# Antibody Fv variants against a NadR/Ttd14 AAA domain-containing protein

The target is a NadR/Ttd14 AAA domain-containing protein from Chloroflexota: MRPRKPVKQAQQEKCPLIAVVGPCAAGKSLLVQALRARGYNAREVAQEHSYVPTMWQRVTHPDLLIYLDVSWQVACRRRPTDAGANWWAELSRRLRHARRHAHLYIHTDGLTPQEVLDRTLDFLKETIP

The starting Fv, with VH and VL each numbered sequentially, is: VH: EVQLVQSGAEVKKPGESLKISCKGSGYTFTSYEIGWVRQMPGKGLEWMGDIDPEDSITYYSEKFKVQVTISADKSISTAYLQWSSLKASDTAMYYCAREFVGAFGSFEYWGQGTLVTVSS VL: DIVMTQTPLSLSVTPGQPASISCRSSQSELAKYFDPFAHWYLQKPGQSPQLLIYETSNRLEGVPDRFSGSGSGTDFTLKISRVEAEDVGVYYCMQQLRPTSTFGQGTKVEIK

Modelled complex:
Amino acid sequence: MRPRKPVKQAQQEKCPLIAVVGPCAAGKSLLVQALRARGYNAREVAQEHSYVPTMWQRVTHPDLLIYLDVSWQVACRRRPTDAGANWWAELSRRLRHARRHAHLYIHTDGLTPQEVLDRTLDFLKETIP
Amino acid sequence: EVQLVQSGAEVKKPGESLKISCKGSGYTFTSYEIGWVRQMPGKGLEWMGDIDPEDSITYYSEKFKVQVTISADKSISTAYLQWSSLKASDTAMYYCAREFVGAFGSFEYWGQGTLVTVSS
Amino acid sequence: DIVMTQTPLSLSVTPGQPASISCRSSQSELAKYFDPFAHWYLQKPGQSPQLLIYETSNRLEGVPDRFSGSGSGTDFTLKISRVEAEDVGVYYCMQQLRPTSTFGQGTKVEIK
Repeated sequence: MRPRKPVKQAQQEKCPLIAVVGPCAAGKSLLVQALRARGYNAREVAQEHSYVPTMWQRVTHPDLLIYLDVSWQVACRRRPTDAGANWWAELSRRLRHARRHAHLYIHTDGLTPQEVLDRTLDFLKETIP
Repeated sequence: EVQLVQSGAEVKKPGESLKISCKGSGYTFTSYEIGWVRQMPGKGLEWMGDIDPEDSITYYSEKFKVQVTISADKSISTAYLQWSSLKASDTAMYYCAREFVGAFGSFEYWGQGTLVTVSS
Repeated sequence: DIVMTQTPLSLSVTPGQPASISCRSSQSELAKYFDPFAHWYLQKPGQSPQLLIYETSNRLEGVPDRFSGSGSGTDFTLKISRVEAEDVGVYYCMQQLRPTSTFGQGTKVEIK
């Protein structure tokens, strides 16, 4: 059964805006790049760097929100950093509102960029007519 | 030390209003969500809703969203659960709990509970 | 809101024996678009609940390693490899699925 989504007349008349959020090193830029190459109106939002939890919503007013998650351990392997666990906790707090409102949530630890893209494309095909 | 201290037990009649409190200490209050959980006598836990005290964004269980109001006063590090008109079926233990930032949608610290008794 | 269904609702266990508690979520369609988790809590007699397992399989600091969690999709399991007297109480699974949360109905664990 397909998930139901709120549909407004304006949304049906234009390309939906897709916002991608998540912690550093979750693969947001790679996903956005791949989606744009396929004609989707996708953009990365640096919510993890904002003290305003609702920035993603206020700045972009997206039709769809995609949250890419990653564990601290995997993030450190992907992008080695001097920042500690307290910094990671702060990023997580900044992302809490977006996480609760995501239309698609993917935990990327054990996934390749292609697997993340494939799940995202399946979701979009079922959600955007 | 993180602590959540709740207001004391209440004995009320149907139709009366009530506001119970949960005061957080030992941490930055506005950095963590506070949830409210009901436990009816001899029954299990029921999530009622939660609030982000920084911006007062609040989420409710469908069951409770028209029955209670969740609020917070960040100037005194206190969250509230309130009824405008109590019913006998509101008799229960009510817990507040603080989110665990390490885990999506979970609660690490819990208050001691507030027993609310509503009877004629 | 989703429904979380626990089985069994009651367990009577000889000390030192294993116990297993299952939890099933009603919302398989939401699980398709969210990688789902379950959290596990213990409420000992007369106490507030306490978090044991978060995000399906992670033990909170201080929780004994005889507790383990597993699962995916709509099905989650808490196992206690050797039940001790201090493990008596009611166990709850819990899940947040956009944007609301739901507890299971609880499993009472007693010692024979």

All structures and binding effects described here come from computation, not from experiment.

1. The first round pairs VH Y59I with VL F34M. The tyrosine rests against target R100 and H101 and hydrogen-bonds to the histidine, while the phenylalanine lies on target A102 and Y105. Predicted affinity falls sharply, and the starting design stays. The variant cannot be placed reliably on the target. One or both aromatic rings probably matter, but their effects cannot be separated.

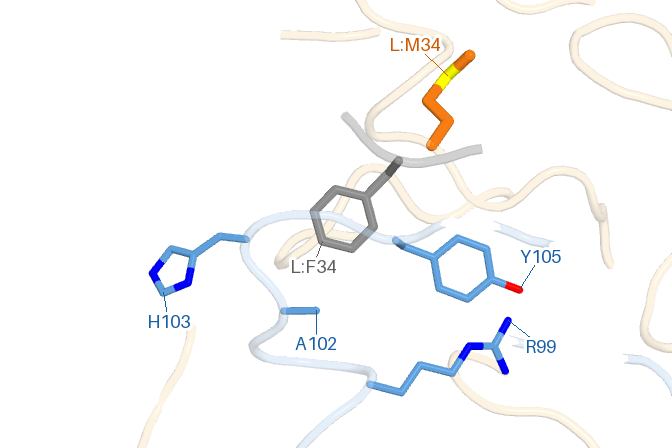
VL F34M beside target R99, A102, H103 and Y105, with the old side chain gray, the new one orange and target residues blue. The close-ups each come from a single predicted structure, whose polar contacts are dashed; the text counts only contacts that most of the models share.

2. Next come VH Y32W and VH I57K. Y32 only grazes target R93, and I57 leans on target H97. Predicted affinity is essentially unchanged, so neither is kept. The tryptophan reaches target A89 and S92, but the lysine hardly meets H97, and VH Y59 loses its hydrogen bond to target H101. The gains and losses may cancel.

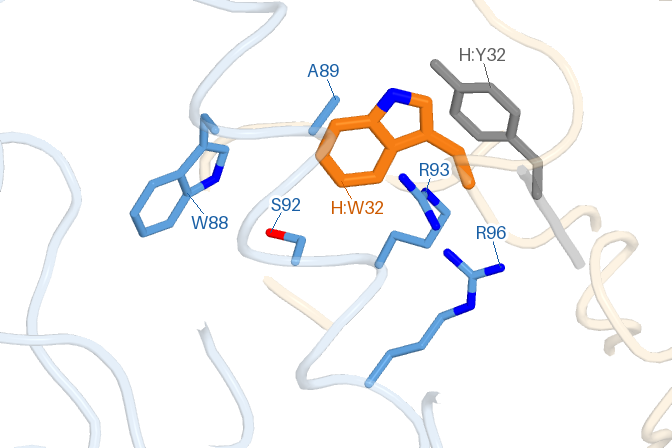
VH Y32W with target W88, A89, S92, R93 and R96.

3. VH S31L replaces a serine that has only glancing contact with target R93 and R96. The mutation is expected to enhance affinity, and this becomes the best design so far. The leucine lies against target N86, A89 and E90, and its backbone hydrogen-bonds to R96. Nearby, VH Y32 meets target A89, VH E99 forms a salt bridge with target R96, and VH V101 gains a backbone hydrogen bond to target W88. The longer side chain seems to help seat the VH loops along this helix.

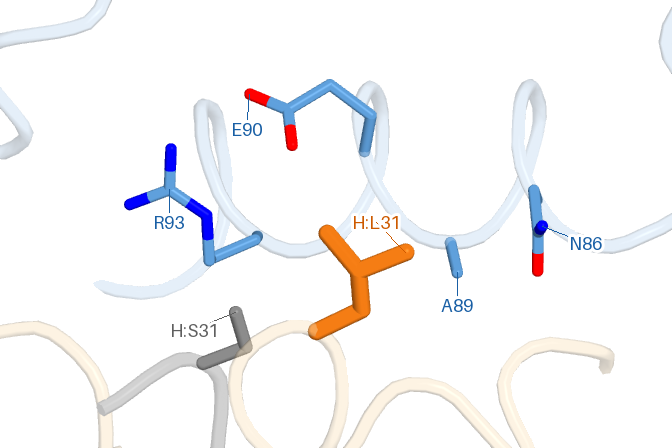
VH S31L with target N86, A89, E90 and R93.

4. This round combines VL D35T and VL R98W. D35 pairs backbone to backbone with target Y105, contacts Y105, I106 and H107, hydrogen-bonds to the H107 backbone and forms a salt bridge with R119. VL R98 lies along target H101, A102 and H103, hydrogen-bonding to the A102 backbone. The pair is expected to reduce affinity greatly and is dropped. No dependable bound structure emerges, but either mutation could plausibly break this polar network.

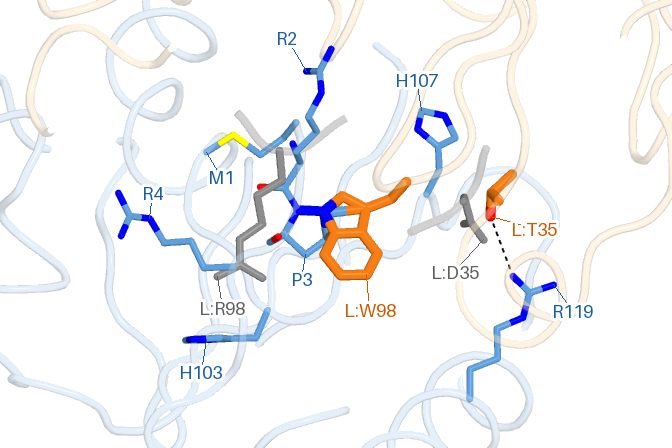
VL D35T and R98W with target M1, R2, P3, R4, H103, H107 and R119.

5. VH D50R reverses the charge of an aspartate that forms a salt bridge with target R100. Predicted affinity holds about level, and D50 stays. The arginine finds no lasting partner on the target, while VH D52 and D55 take up salt bridges with R100. That compensation may explain the tolerance, even though other contacts go, including the bridge from VH E33 to target R96.

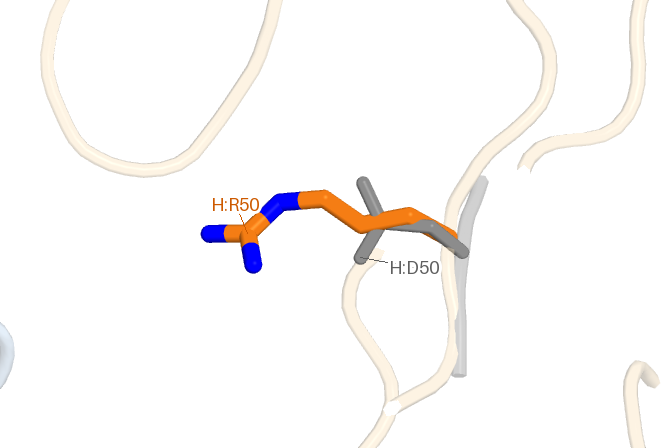
VH D50R, with the old binder laid onto the new pose and no target residue near enough to draw.

6. VH Y59W enlarges the ring that sits on target R100 and H101 and hydrogen-bonds to H101. Predicted affinity falls, so the tyrosine remains. Tryptophan keeps only the R100 contact, and VL R98 comes away from target H101 and A102. An aromatic ring alone is apparently not enough: the size and hydroxyl of tyrosine probably suit the histidine better.

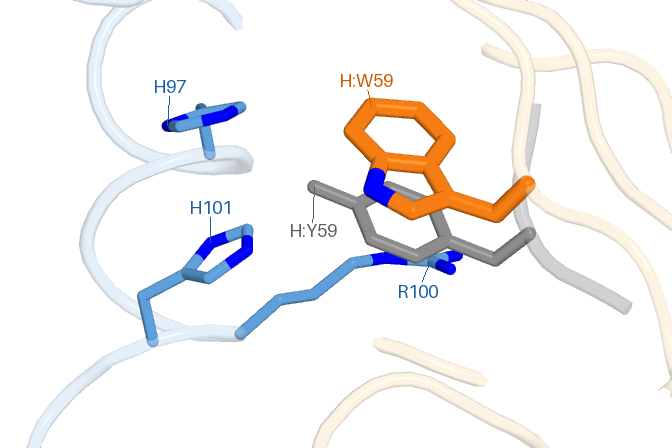
VH Y59W with target H97, R100 and H101.

7. VH V101F and VH G105K both alter CDR-H3. The valine touches target W88 and A89 and makes a backbone hydrogen bond to W88, while the glycine has no persistent target contact. Predicted affinity falls steeply, and both are discarded. The phenylalanine retains only A89, the lysine sits near target R100, and VH Y59 loses its hydrogen bond to target H101. Excess bulk and charge repulsion are both plausible causes.

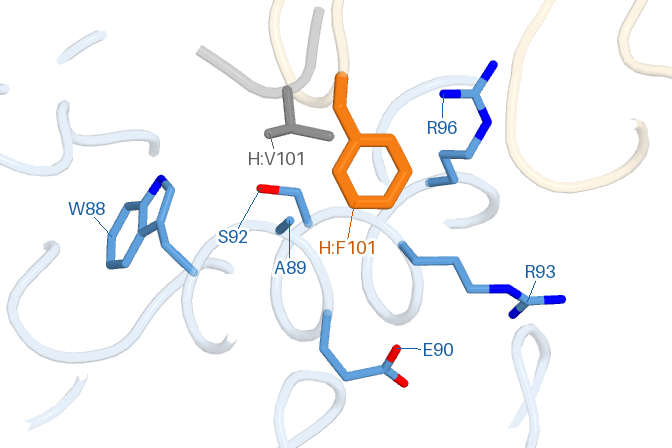
VH V101F with target W88, A89, E90, S92, R93 and R96.

8. VH L31V is tried with VH Y32W. The leucine covers target N86, A89 and E90, and the tyrosine also touches A89. Together the mutations are expected to reduce affinity, and they are left behind. Valine keeps the backbone hydrogen bond to target R96 but shifts its packing to R93, while tryptophan only brushes R96. VH V101 also lets go of target W88. The pair appears to undo much of the seating gained in round 3.

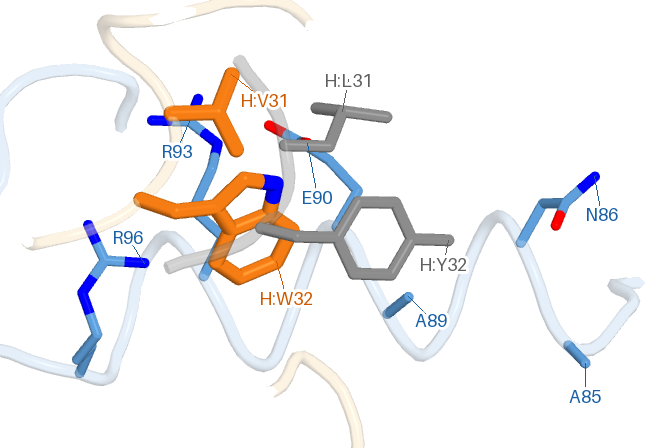
VH L31V and Y32W with target A85, N86, A89, E90, R93 and R96.

9. VH E33D shortens a glutamate that rests on target R96 and forms salt bridges with R96 and R100. It comes with VL Q96Y, at a glutamine that skims target R99 and R100. Predicted affinity falls, and neither is kept. The aspartate preserves the bridges and the tyrosine makes no stable contact, but the Fv shifts, taking VH L31 off target A89 and E90. That displacement, whichever mutation drives it, may account for the loss.

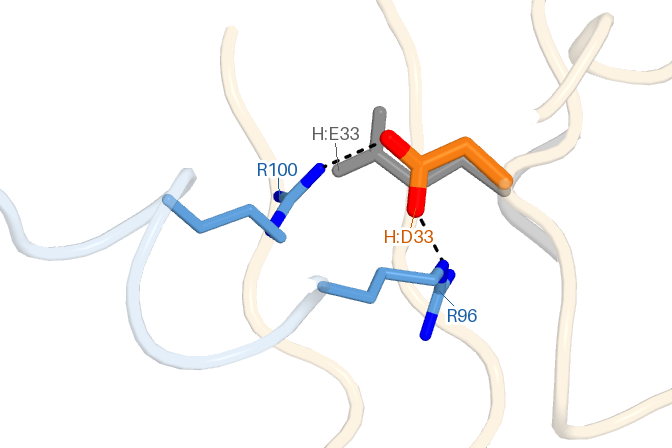
VH E33D with target R96 and R100, the old binder laid onto the new pose.

10. VH Y59K and VL D35S change the tyrosine on target R100 and H101 and the aspartate that engages target Y105 through H107 and R119. Predicted affinity drops far below that of the best design so far, which stands. The bound arrangement is too uncertain to read. A lysine could repel R100, and a serine cannot form the salt bridge to R119, so both may contribute.

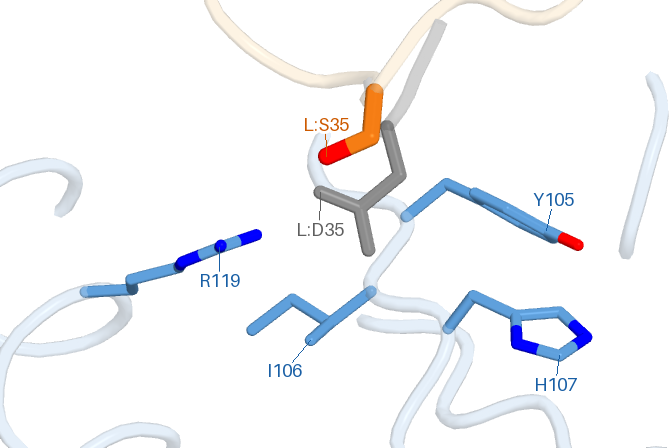
VL D35S with target Y105, I106, H107 and R119, the variant laid onto the earlier design's pose.

11. VH I57T puts a smaller, polar side chain where isoleucine touches target P53 and H97. Little change in affinity is predicted, and the isoleucine stays. Threonine makes no sustained target contact, which suggests, as round 2 does, that this packing contributes little.

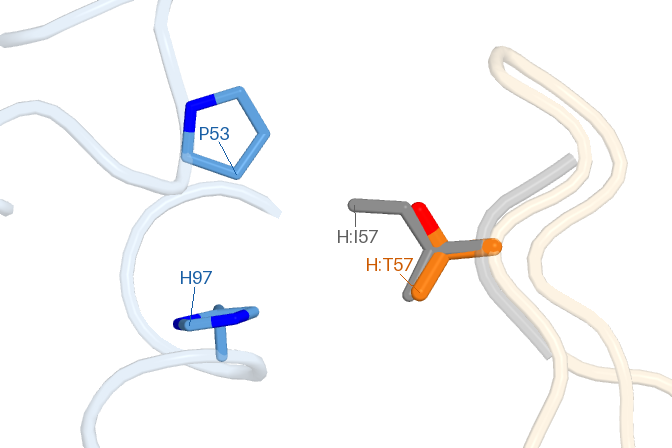
VH I57T with target P53 and H97.

12. VH E54G is combined with VL F34W. The glutamate lies against target R93, and the phenylalanine against target A102, H103 and Y105. Predicted affinity rises, and both mutations enter the best design so far. Glycine scarcely reaches R93, while tryptophan keeps A102 and Y105 and exchanges H103 for target R99. A broad indole is a good partner for arginine, though the glycine could also help by freeing its loop.

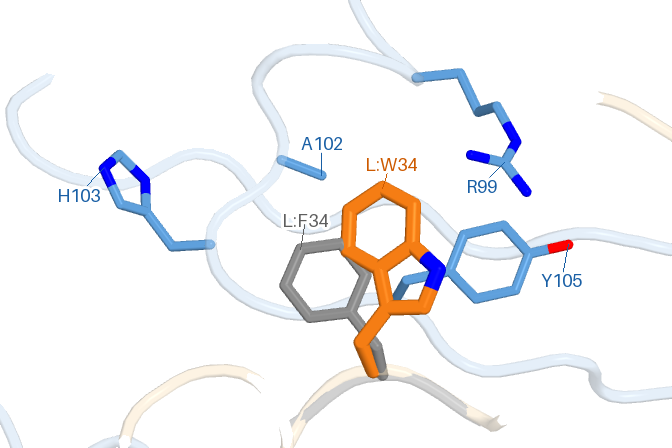
VL F34W with target R99, A102, H103 and Y105.

13. The next mutations are VH L31N and VL P99T. The leucine here contacts target A89 and E90, with its backbone bonded to R96. The proline touches target R100 and makes a backbone hydrogen bond to it. Predicted affinity hardly moves, and the pair is not adopted. Both new residues reproduce those contacts, so neither position seems to require a nonpolar side chain.

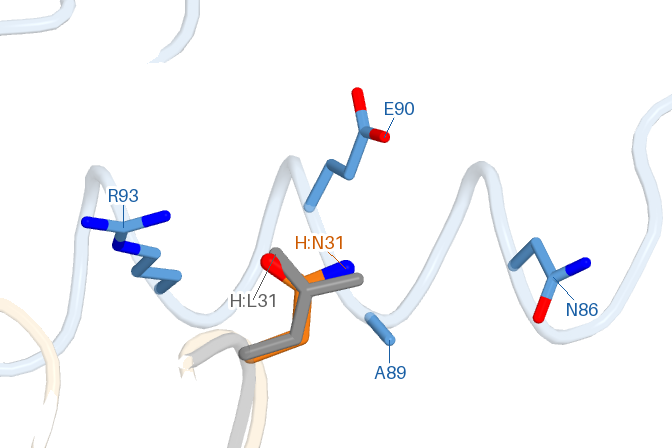
VH L31N with target N86, A89, E90 and R93.

14. VH E33R and VL P35, introduced by D35P, each replace an acid. VH E33 bridges to target R96 and R100, while VL D35 holds the target strand at Y105 and bridges to R119. The combination is expected to reduce affinity and is set aside. The new arginine touches R96 but brings positive charge close to it and R100. Proline, lacking both a backbone NH and a carboxylate, keeps only packing on Y105. Repulsion and lost strand pairing are both likely costs.

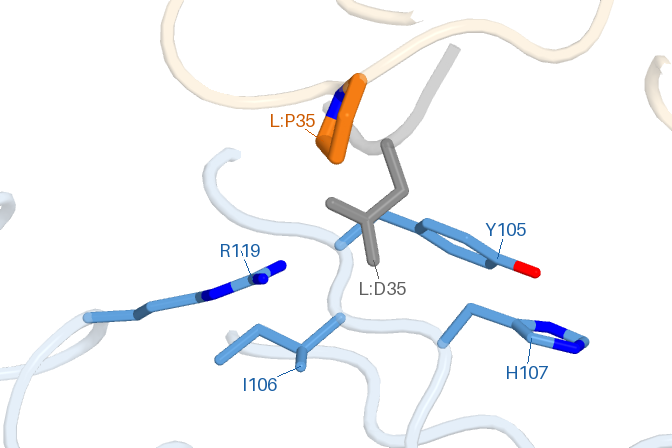
VL D35P with target Y105, I106, H107 and R119.

15. VH E33A trims the glutamate that bridges to target R96 and R100, and VL P99T again replaces the proline on R100. Predicted affinity rises, making this the best design so far. Alanine still touches R96 without the salt bridges. Threonine touches R100 without the backbone hydrogen bond, and VL R98 leaves target H101. These contacts do not explain the gain. Round 13 hints that the alanine matters more, but neither mutation is tested alone.

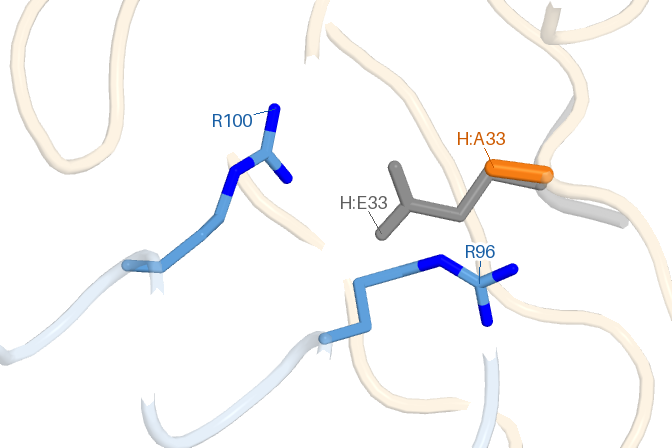
VH E33A with target R96 and R100.

16. VH T30D and VH A33W change a threonine that just reaches target R93 and the alanine on target R96. Predicted affinity falls, and both are rejected. The aspartate remains marginal, while the tryptophan spreads over target R96 and R100, and VH V101 gains contact with target W72. The added contacts leave the loss unexplained, although fitting a large ring here may strain the loop.

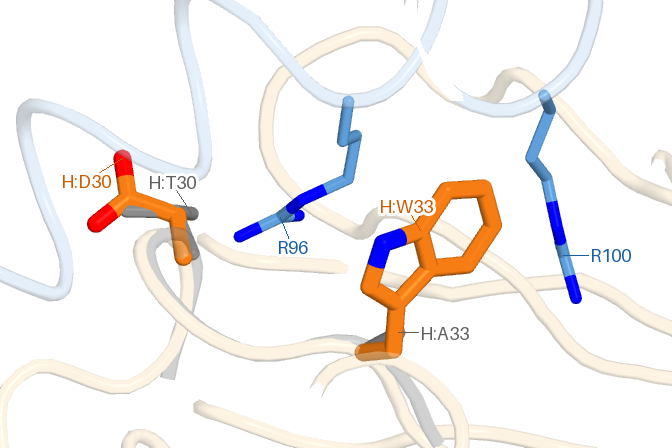
VH A33W and T30D with target R96 and R100.

17. VH L31N returns, this time with VL E29L. The leucine sits on target N86, A89 and E90, and the glutamate has no regular target contact. Predicted affinity is about the same, so neither is carried forward. Asparagine gives up N86, keeps A89, E90 and the backbone bond to target R96, and hydrogen-bonds to target R93. VL L29 stays uninvolved, and VH F100 loses target W72. New hydrogen bonding may offset the lost packing.

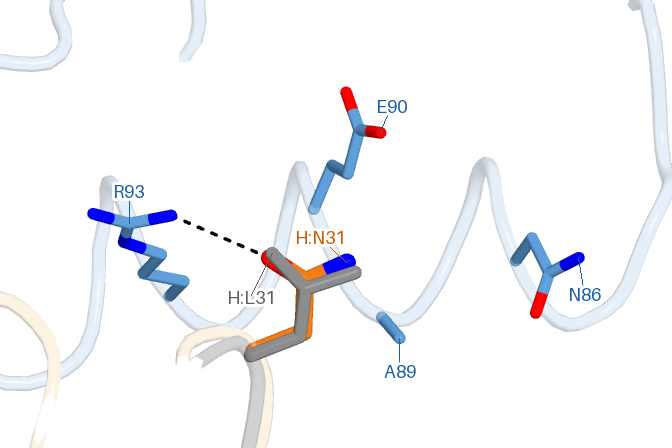
VH L31N with target N86, A89, E90 and R93.

The best design overall comes from round 15 and has far higher predicted affinity than the start. It carries VH S31L, E33A and E54G with VL F34W and P99T: VH: EVQLVQSGAEVKKPGESLKISCKGSGYTFTLYAIGWVRQMPGKGLEWMGDIDPGDSITYYSEKFKVQVTISADKSISTAYLQWSSLKASDTAMYYCAREFVGAFGSFEYWGQGTLVTVSS VL: DIVMTQTPLSLSVTPGQPASISCRSSQSELAKYWDPFAHWYLQKPGQSPQLLIYETSNRLEGVPDRFSGSGSGTDFTLKISRVEAEDVGVYYCMQQLRTTSTFGQGTKVEIK

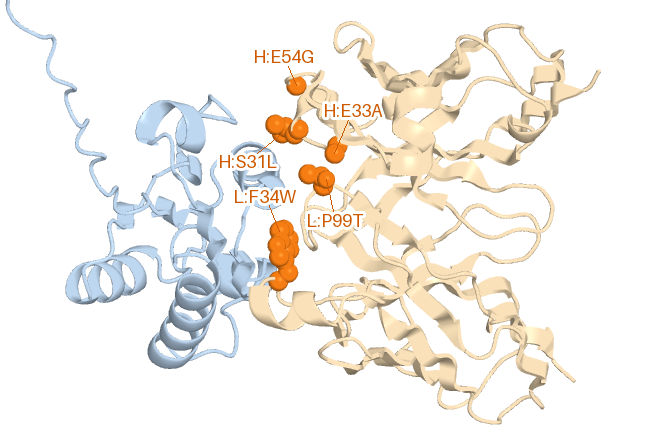
The final complex, with the target pale blue, the binder pale orange and side chains that differ from the start as orange spheres.

The predictions favor a binder that engages both the target strand around Y105 and the helical surface from W88 to H101. At the strand, VL Y33 and D35 pair with the backbone of target Y105, while VL D35 and K32 form salt bridges with target R119 and E126, respectively. Aspartate is the favored choice at VL 35: every replacement lowers predicted affinity, though always alongside another mutation. An aromatic residue appears to suit VL 34, with tryptophan in the best design.

On the helical surface, the predictions favor tyrosine at VH 59 and a side chain at VH 31 that reaches target A89 and E90, as leucine and asparagine do. The best design keeps VH 33, 101 and 105 compact, as alanine, valine and glycine. VH D50, D52 and E99 supply negative charge around target R96 and R100, although not every salt bridge there appears necessary. VH 57 and VL 99 seem tolerant.

The predictions argue against tryptophan at VH 59 and, on the weaker evidence of paired mutations, against large rings at VH 33 or 101, positive charge at VH 33, 59 or 105, and disruption of the strand pairing at VL 35.